# Antibody variants against a Chloroflexota HIT domain protein

An arginine on a target helix stands out at this site, where loops from both antibody chains meet around it. The target is a HIT domain-containing protein from Chloroflexota, and the binder is an antibody Fv. All structures and outcomes here are computed and await testing at the bench.

Target sequence: MFEHLNSILPVNRLYETSLLLAFYHPKPVYPIHILIVPKKAIRDLARLADQPDLYRSELMEDVLRCVREMVFRMNLEKLGYRLIVNGGSYQEVGELHFHLVSGEHSPK

Starting antibody: VH: QITLKESGPTLVKPTQTLTLTCTVSGFSLTYYQVNWIRQPPGKALEWLGVILAPGVTHYNAAFMSRLTITKDNSKNQVVLTMNNMDPVDTATYYCAREGSGPVLFYGEYWGQGTLVTVSS VL: DIQMTQSPSSLSASVGDRVTITCKASQDISDKLAWYQQKPGKAPKLLIYDASSRATGVPDRFSGSGYGTDFTFTISSLQPEDIATYFCQQSYTIDATFGQGTKLEIK

Folding the sequences together gives this model.
């Protein structure tokens, strides 16, 4: 699913590396709601541990840099922020992705 | 072709409220943020504020008590409102869009600017 | 508030000269610095972002370097069309701040 986002969705690429893409959630439930998505299809966080060591370390470094960039450049510390990765029954899409969120949850 | 254009009054009196409209084309305000920046004659650029794609605003602390930025995504418009204008607020006012990816948070696309003079 | 101090405030050089302008940040801003060119009566044009990366369509004679607090902008061989004022800008925080500018003239 996420593997094809580059070629399908006309999204603003907030952060991009060879391994990672970040963009605003298309159906946000927070005032700031950013998806951080590996370009490689990985089922979930637990399966990331089965990836080659170099890939796993570079991907997680890219995630941390992405979060830092968004936090500083969008002043997310002022409102507070969470980095969320859903696993198991909480995971609604069968590909690993992270949510960077700020502000109060708004169930639409 | 990405464009931004500022419009509004070019002369306001002290204490009046300034309203400027930035009309955008070639991109969607649903996905991109827009900044307001001003430049007093012969002086440095001053960042005023930004409205993020989701509609969250952030203002320069020096101006936040009298500054409001709003938008209407369907009209492709971003509106700057600045209360209690003073002669020191005389400046050219720009709206600007940042790039995407590596150029995010840098002004890649600028409007032509509009000079606003504040005098009696 | 992050202050950006630019040097020199004005500069005269001949066509073909190497021109160097510096910008100093009041705190560590990593590589989050841009350089803009502004011609009279025009909006700024982005030349360099992230301290050293050229924006699309910017000629190779324009370059930037630096990290932390000390940054340098260079025109390797000055051309007549490069007459402008040049500004640095930090984007380490959303409250962007700009240097006061360097006015570049031809001798």
């Amino acid at each position: 699913m996420f593997e094809h986002l580059n070629s399908i969705l006309p999204v603003n690429r907030l952060y991009e590396t060879s391994l990672l893409l970040a963009f605003y959630h298309p159906k946000p439930v927070y005032p700031i709601h950013i998806l951080i998505v590996p370009k490689k299809a990985i089922r979930d966080l637990a399966r990331l541990a089965d990836q080659p060591d170099l890939y796993r370390s570079e991907l997680m470094e890219d995630v941390l840099r992405c979060v830092r960039e968004m936090v500083f450049r969008m002043n997310l510390e002022k409102l507070g922020y969470r980095l969320i990765v859903n696993g198991g029954s909480y995971q609604e899409v069968g590909e690993l992705h992270f949510h960077l969120v700020s502000g109060e949850h708004s169930p639409k | 072709q990405i464009t931004l254009k500022e419009s509004g009054p070019t002369l306001v009196k002290p204490t009046q409220t300034l309203t400027l409209t930035c009309t955008v084309s070639g991109f969607s305000l649903t996905y991109y943020q827009v900044n307001w920046i001003r430049q007093p004659p012969g002086k440095a650029l001053e960042w005023l504020g930004v409205i993020l794609a989701p509609g969250v605003t952030h203002y320069n602390a020096a101006f936040m008590s009298r500054l409001t930025i709003t938008k209407d995504n369907s009209k492709n418009q971003v509106v700057l409102t600045m209360n209690n204008m003073d002669p020191v607020d005389t400046a050219t006012y720009y709206c600007a869009r940042e790039g995407s990816g590596p150029v995010l948070f840098y002004g890649e696309y600028w409007g032509q600017g509009t000079l606003v003079t504040v005098s009696s | 508030d992050i202050q950006m101090t630019q040097s020199p405030s004005s500069l005269s050089a001949s066509v073909g000269d190497r021109v160097t302008i510096t910008c100093k940040a009041s705190q560590d801003i990593s590589d989050k610095l841009a350089w803009y060119q502004q011609k009279p009566g025009k909006a700024p044009k982005l030349l360099i972002y992230d301290a050293s990366s050229r924006a699309t369509g910017v000629p190779d004679r324009f370059s930037g370097s630096g990290y932390g607090t000390d940054f340098t902008f260079t025109i390797s061989s000055l051309q007549p069309e490069d007459i402008a004022t040049y500004f640095c800008q930090q984007s380490y925080t959303i409250d962007a701040t700009f240097g006061q500018g360097t006015k570049l003239e031809i001798k």

Numbering is sequential along each chain. Antibody residues are labelled heavy or light, and unlabelled residues belong to the target. The parent is the best design so far.

## 1. Heavy Gly101

Proline in place of heavy Gly101 reduces predicted binding. The glycine, in CDR-H3, forms a backbone-to-backbone hydrogen bond with Arg13, whereas the variant has no reliable pose. Proline lacks an amide hydrogen and restricts the backbone, either of which could upset this pairing.

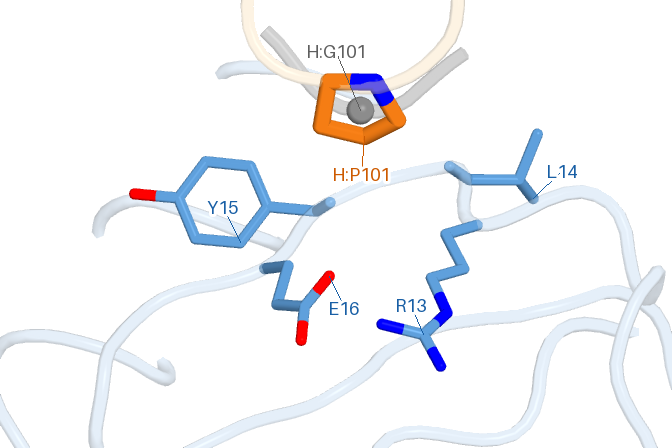
Proline (orange) in place of heavy Gly101 (gray), with target Arg13, Leu14, Tyr15 and Glu16 in blue. Throughout, dashed lines are the polar contacts of just the one model drawn; the text follows the consensus of the predictions, so the two can differ.

## 2. Heavy Pro54 and Phe105

With leucine in place of both heavy Pro54 and heavy Phe105, predicted affinity falls sharply. In the parent, the CDR-H2 proline rests on Tyr24 and the CDR-H3 phenylalanine against Arg73 and Met74. The variant's placement is uncertain. Lost loop rigidity or lost aromatic surface could be responsible.

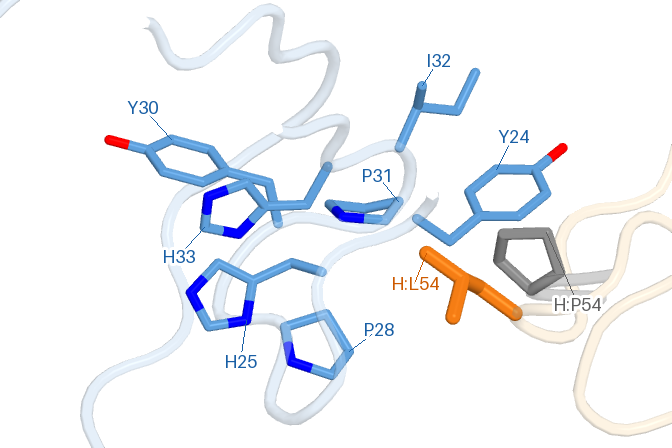
Leucine in place of heavy Pro54, with target residues including Tyr24, Pro31 and Ile32.

## 3. Heavy Gln33

Valine in place of heavy Gln33 is far inferior by the score. This CDR-H1 glutamine only grazes Tyr24, and the variant yields no dependable pose, so the contacts do not explain so large a loss.

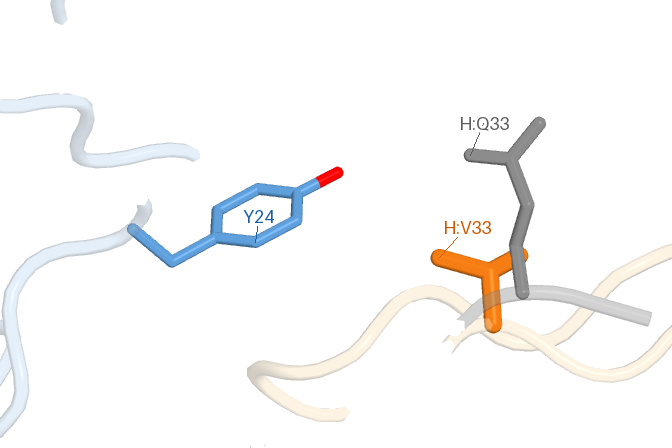
Valine in place of heavy Gln33, beside target Tyr24.

## 4. Heavy Ser100

Alanine in place of heavy Ser100 is predicted to diminish binding. The CDR-H3 serine lightly touches Asn12 and Arg13, and the variant cannot be placed confidently. Only a hydroxyl is removed, which suggests that a polar group is useful here.

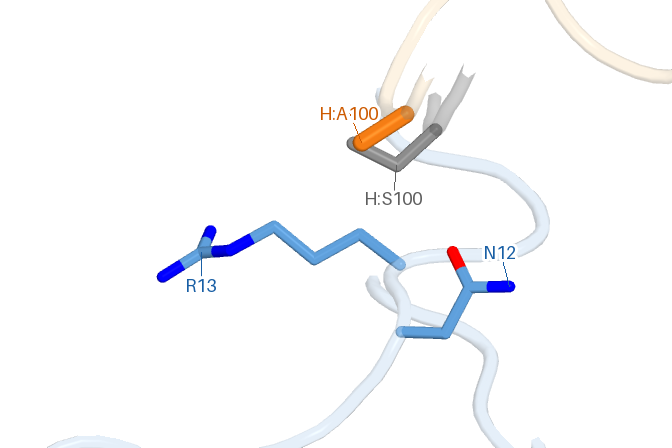
Alanine in place of heavy Ser100, near target Asn12 and Arg13.

## 5. Heavy Leu52 and light Lys32

Valine in place of heavy Leu52, with histidine in place of light Lys32, greatly reduces predicted binding. The CDR-H2 leucine brushes Tyr24 and Ile32, while the CDR-L1 lysine forms a salt bridge with Glu69 and lies against Arg73. No clear pose emerges. Histidine, shorter and mostly neutral, probably loses the bridge, though either change may contribute.

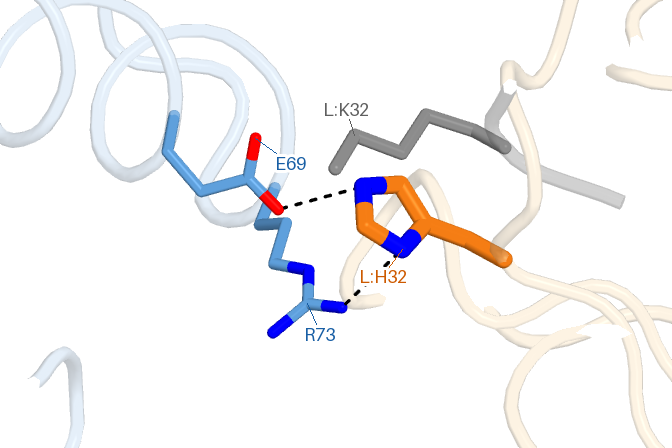
Histidine in place of light Lys32, with target Glu69 and Arg73.

## 6. Light Ile94

With leucine in place of light Ile94, predicted affinity falls. The CDR-L3 isoleucine sits against Arg73 and Met74, but the leucine's contacts are unresolved. The two are isomers, so the position of the branch probably matters.

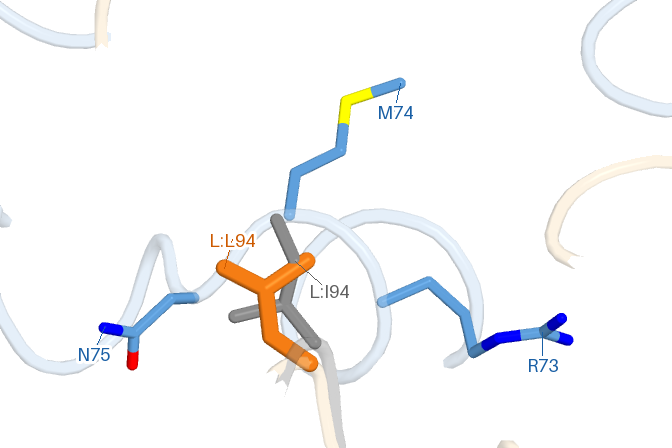
Leucine in place of light Ile94, near target Arg73, Met74 and Asn75.

## 7. Light Lys32 and Ser91

Aspartate in place of both light Lys32 and light Ser91 is predicted to diminish binding severely. The lysine lies close to the like-charged Arg73, which the CDR-L3 serine just reaches, so acids might seem suitable. However, the lysine's salt bridge with Glu69 would give way to possible repulsion. With paired changes and no trustworthy pose, that explanation is tentative.

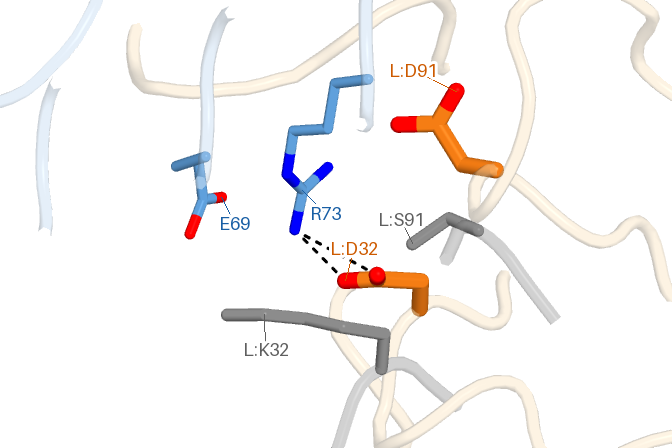
Aspartate in place of light Lys32 and light Ser91, with target Glu69 and Arg73.

## 8. Light Ile94

Valine in place of light Ile94 improves predicted binding. Where isoleucine contacts Arg73 and Met74, valine contacts Arg73 and Asn75 and adds a backbone-to-backbone hydrogen bond with Phe72. Heavy His58 also gains a hydrogen bond to the Met74 backbone. Valine keeps the beta branch that leucine lacks, and its smaller size may let the loop settle against the helix. The change is carried forward.

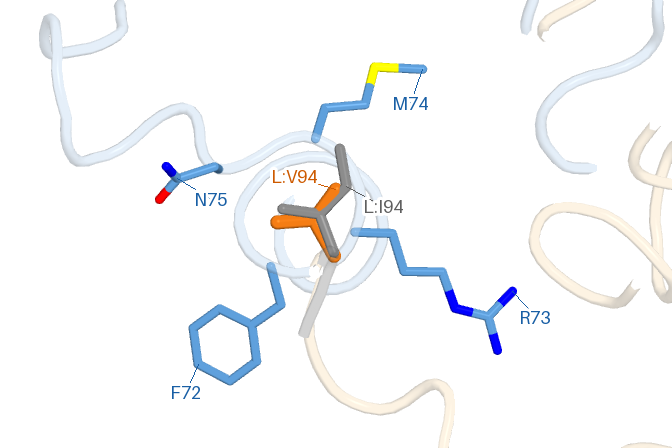
Valine in place of light Ile94, with target Phe72, Arg73, Met74 and Asn75.

## 9. Heavy Tyr31 and light Asp95

Tryptophan in place of heavy Tyr31, with phenylalanine in place of light Asp95, is predicted to boost binding. In CDR-H1, tryptophan keeps the backbone hydrogen bond to Asn12 and spreads its larger ring system over Val11, Tyr24 and Pro26. In CDR-L3, phenylalanine meets Asn75, whereas aspartate has no lasting contact. Heavy Pro54 gains contact with Ile32, and heavy Val56 leaves Pro31. Added aromatic packing plausibly helps, but the credit cannot be divided. Both changes join the parent.

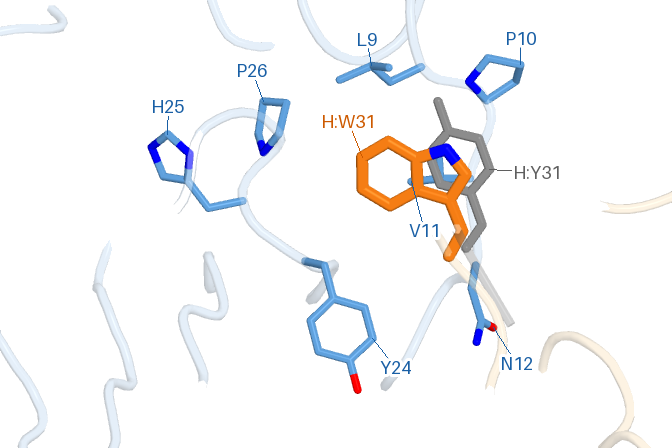
Tryptophan in place of heavy Tyr31, with target residues including Val11, Asn12, Tyr24 and Pro26.

## 10. Heavy Trp31 and Leu52

Phenylalanine in place of heavy Trp31, with tryptophan in place of heavy Leu52, is far inferior by the score. The parent's tryptophan covers Val11, Tyr24 and Pro26, and its leucine now lies against Met74. The variant has no convincing pose. The smaller ring may cover less of its patch, or the larger one may crowd Met74.

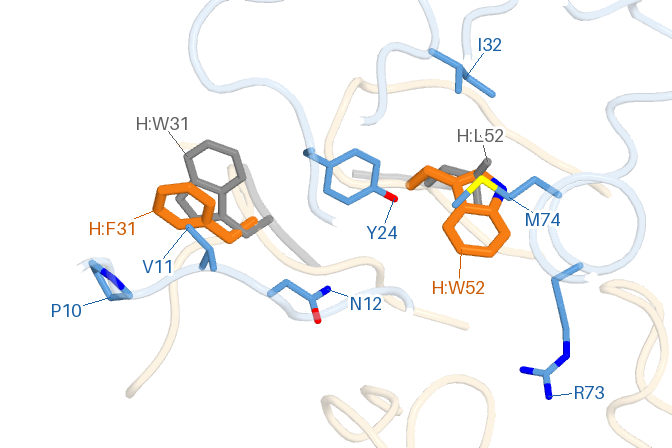
Phenylalanine in place of heavy Trp31 and tryptophan in place of heavy Leu52, with target residues including Val11, Tyr24 and Met74.

## 11. Heavy Glu98 and light Thr93

With threonine in place of heavy Glu98 and leucine in place of light Thr93, predicted binding is reduced. The CDR-H3 glutamate skims Asn12, and the CDR-L3 threonine skims Phe72 and Arg73. Neither replacement holds a contact. Heavy Trp31 loses Pro26, heavy Pro54 loses Ile32, and heavy Leu104 loses its backbone hydrogen bond to Arg73, suggesting an indirect effect on loop shape.

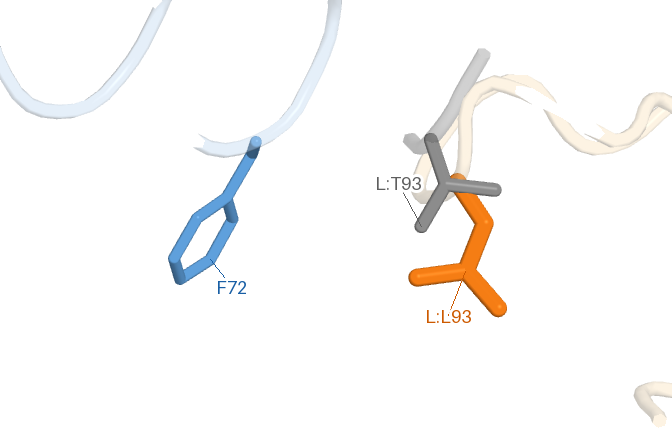
Leucine in place of light Thr93, near target Phe72.

## 12. Heavy Gly99 and light Asp50

Histidine in place of heavy Gly99, with glutamate in place of light Asp50, makes predicted affinity fall steeply. The CDR-H3 glycine scarcely reaches Asn12, and neither the CDR-L2 aspartate nor either replacement engages the target steadily. Heavy Leu104 comes to rest on Arg73 but loses its hydrogen bond there and its contact with Leu14. Heavy Pro54 leaves Ile32. Distortion of CDR-H3 is a possible cause.

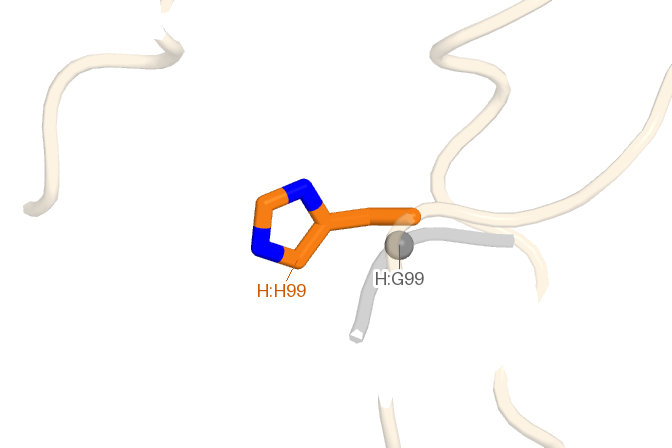
Histidine in place of heavy Gly99, with no target residue close enough to draw.

## 13. Heavy Gly99

Glutamine in place of heavy Gly99 greatly reduces predicted binding. The faint Asn12 contact disappears and the pose shifts. Heavy Leu104 rearranges its contacts as in trial 12, and heavy Pro54 again leaves Ile32, although light Val94 gains a backbone hydrogen bond with Arg73. This isolated change suggests that the loop needs glycine's small size or flexibility.

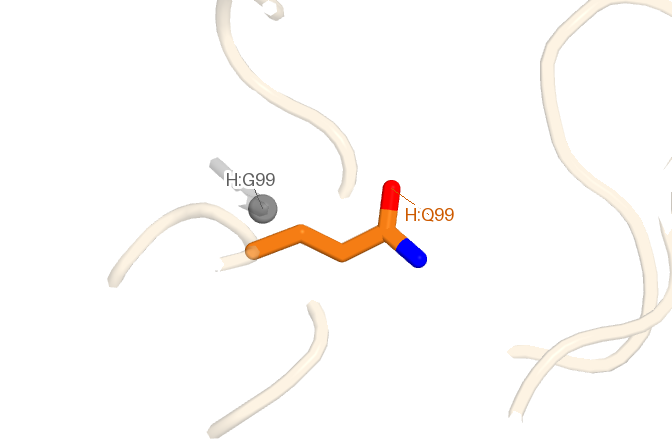
Glutamine in place of heavy Gly99, with no target residue near enough to show.

## 14. Heavy Leu104

With alanine in place of heavy Leu104, predicted affinity rises. Alanine preserves both the Leu14 contact and the backbone hydrogen bond to Arg73. Heavy Phe105 now reaches Leu14 too, and heavy Gln33 rests against Tyr24 and hydrogen-bonds to it, while heavy Pro54 loses Ile32. Trimming this CDR-H3 side chain may let other residues fit more closely. The change is kept.

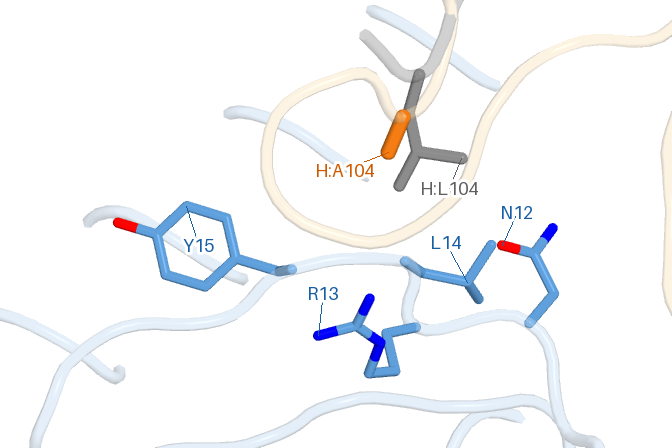
Alanine in place of heavy Leu104, with target Asn12, Arg13, Leu14 and Tyr15.

## 15. Heavy Ser100 and light Thr93

Tryptophan in place of heavy Ser100, with glutamine in place of light Thr93, is far inferior by the score. In this parent, the serine nestles against Asn12 and hydrogen-bonds to it and to the Arg13 backbone. The threonine only grazes Phe72 and Arg73. The new pose is uncertain and the changes are not separated, but a need for serine's hydroxyl would also fit trial 4.

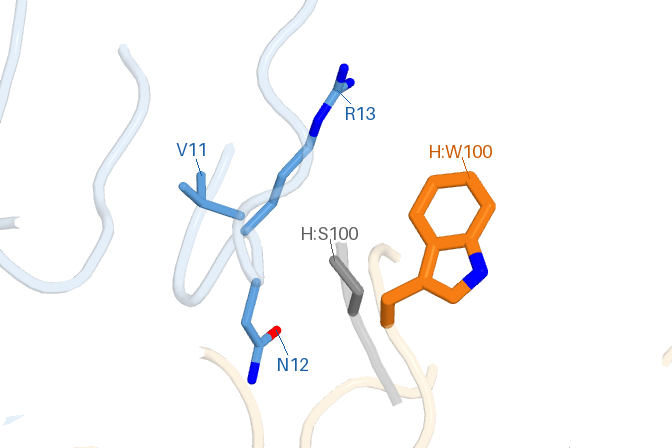
Tryptophan in place of heavy Ser100, near target Val11, Asn12 and Arg13.

## 16. Heavy Phe105

Glutamate in place of heavy Phe105 is predicted to diminish binding drastically. The ring sits among Leu14, Met70, Arg73 and Met74, and the variant finds no reliable placement. Burying a carboxylate in this largely nonpolar patch probably costs more than pairing with Arg73 could repay.

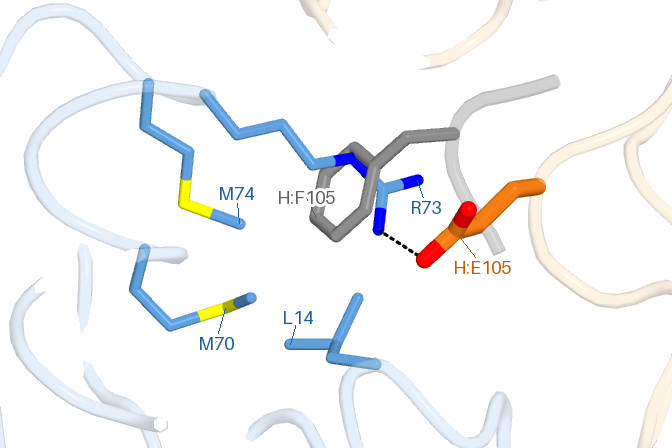
Glutamate in place of heavy Phe105, with target Leu14, Met70, Arg73 and Met74.

## 17. Heavy Gly99

With glutamate in place of heavy Gly99, predicted affinity falls sharply. The glycine has only marginal contact with Asn12, and the variant's pose is unresolved. As with histidine and glutamine, the loop seems unable to accommodate the added side chain.

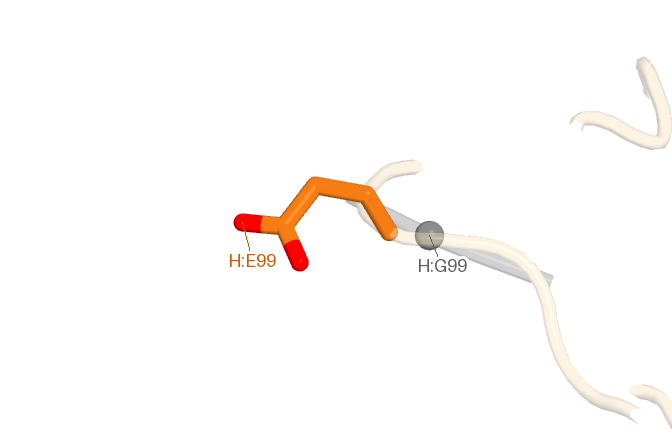
Glutamate in place of heavy Gly99, laid onto the parent's pose, with no target residue close enough to draw.

## The resulting design

The best design is that of trial 14, far superior to the start by the score and with a confidently modelled interface. It carries heavy Trp31, heavy Ala104, light Val94 and light Phe95.

Final antibody: VH: QITLKESGPTLVKPTQTLTLTCTVSGFSLTWYQVNWIRQPPGKALEWLGVILAPGVTHYNAAFMSRLTITKDNSKNQVVLTMNNMDPVDTATYYCAREGSGPVAFYGEYWGQGTLVTVSS VL: DIQMTQSPSSLSASVGDRVTITCKASQDISDKLAWYQQKPGKAPKLLIYDASSRATGVPDRFSGSGYGTDFTFTISSLQPEDIATYFCQQSYTVFATFGQGTKLEIK

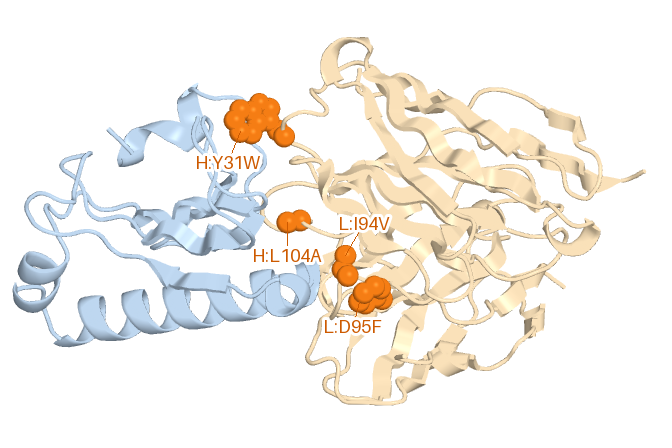
The whole complex, with the target pale blue, the antibody pale orange and side chains that differ from the start as orange spheres.

## What this target wants

Along Asn12 to Leu14, the predictions favor small CDR-H3 residues: glycine at heavy 99 and 101, a hydrogen-bonding serine at heavy 100, and alanine at heavy 104. On the nonpolar patches they favor aromatics, with heavy Phe105 against Leu14, Met70 and Met74, and heavy Trp31 over Val11, Tyr24 and Pro26. The tryptophan's benefit is seen only together with light Phe95 on Asn75. Tyr24 also takes a polar partner, heavy Gln33.

At the helix, the predictions favor a positive light Lys32 opposite Glu69 and a compact, beta-branched light Val94 beside Phe72 and Arg73. They disfavor bulk or rigidity at heavy 99 to 101, leucine at light 94, and acidic replacements around Arg73, despite its positive charge.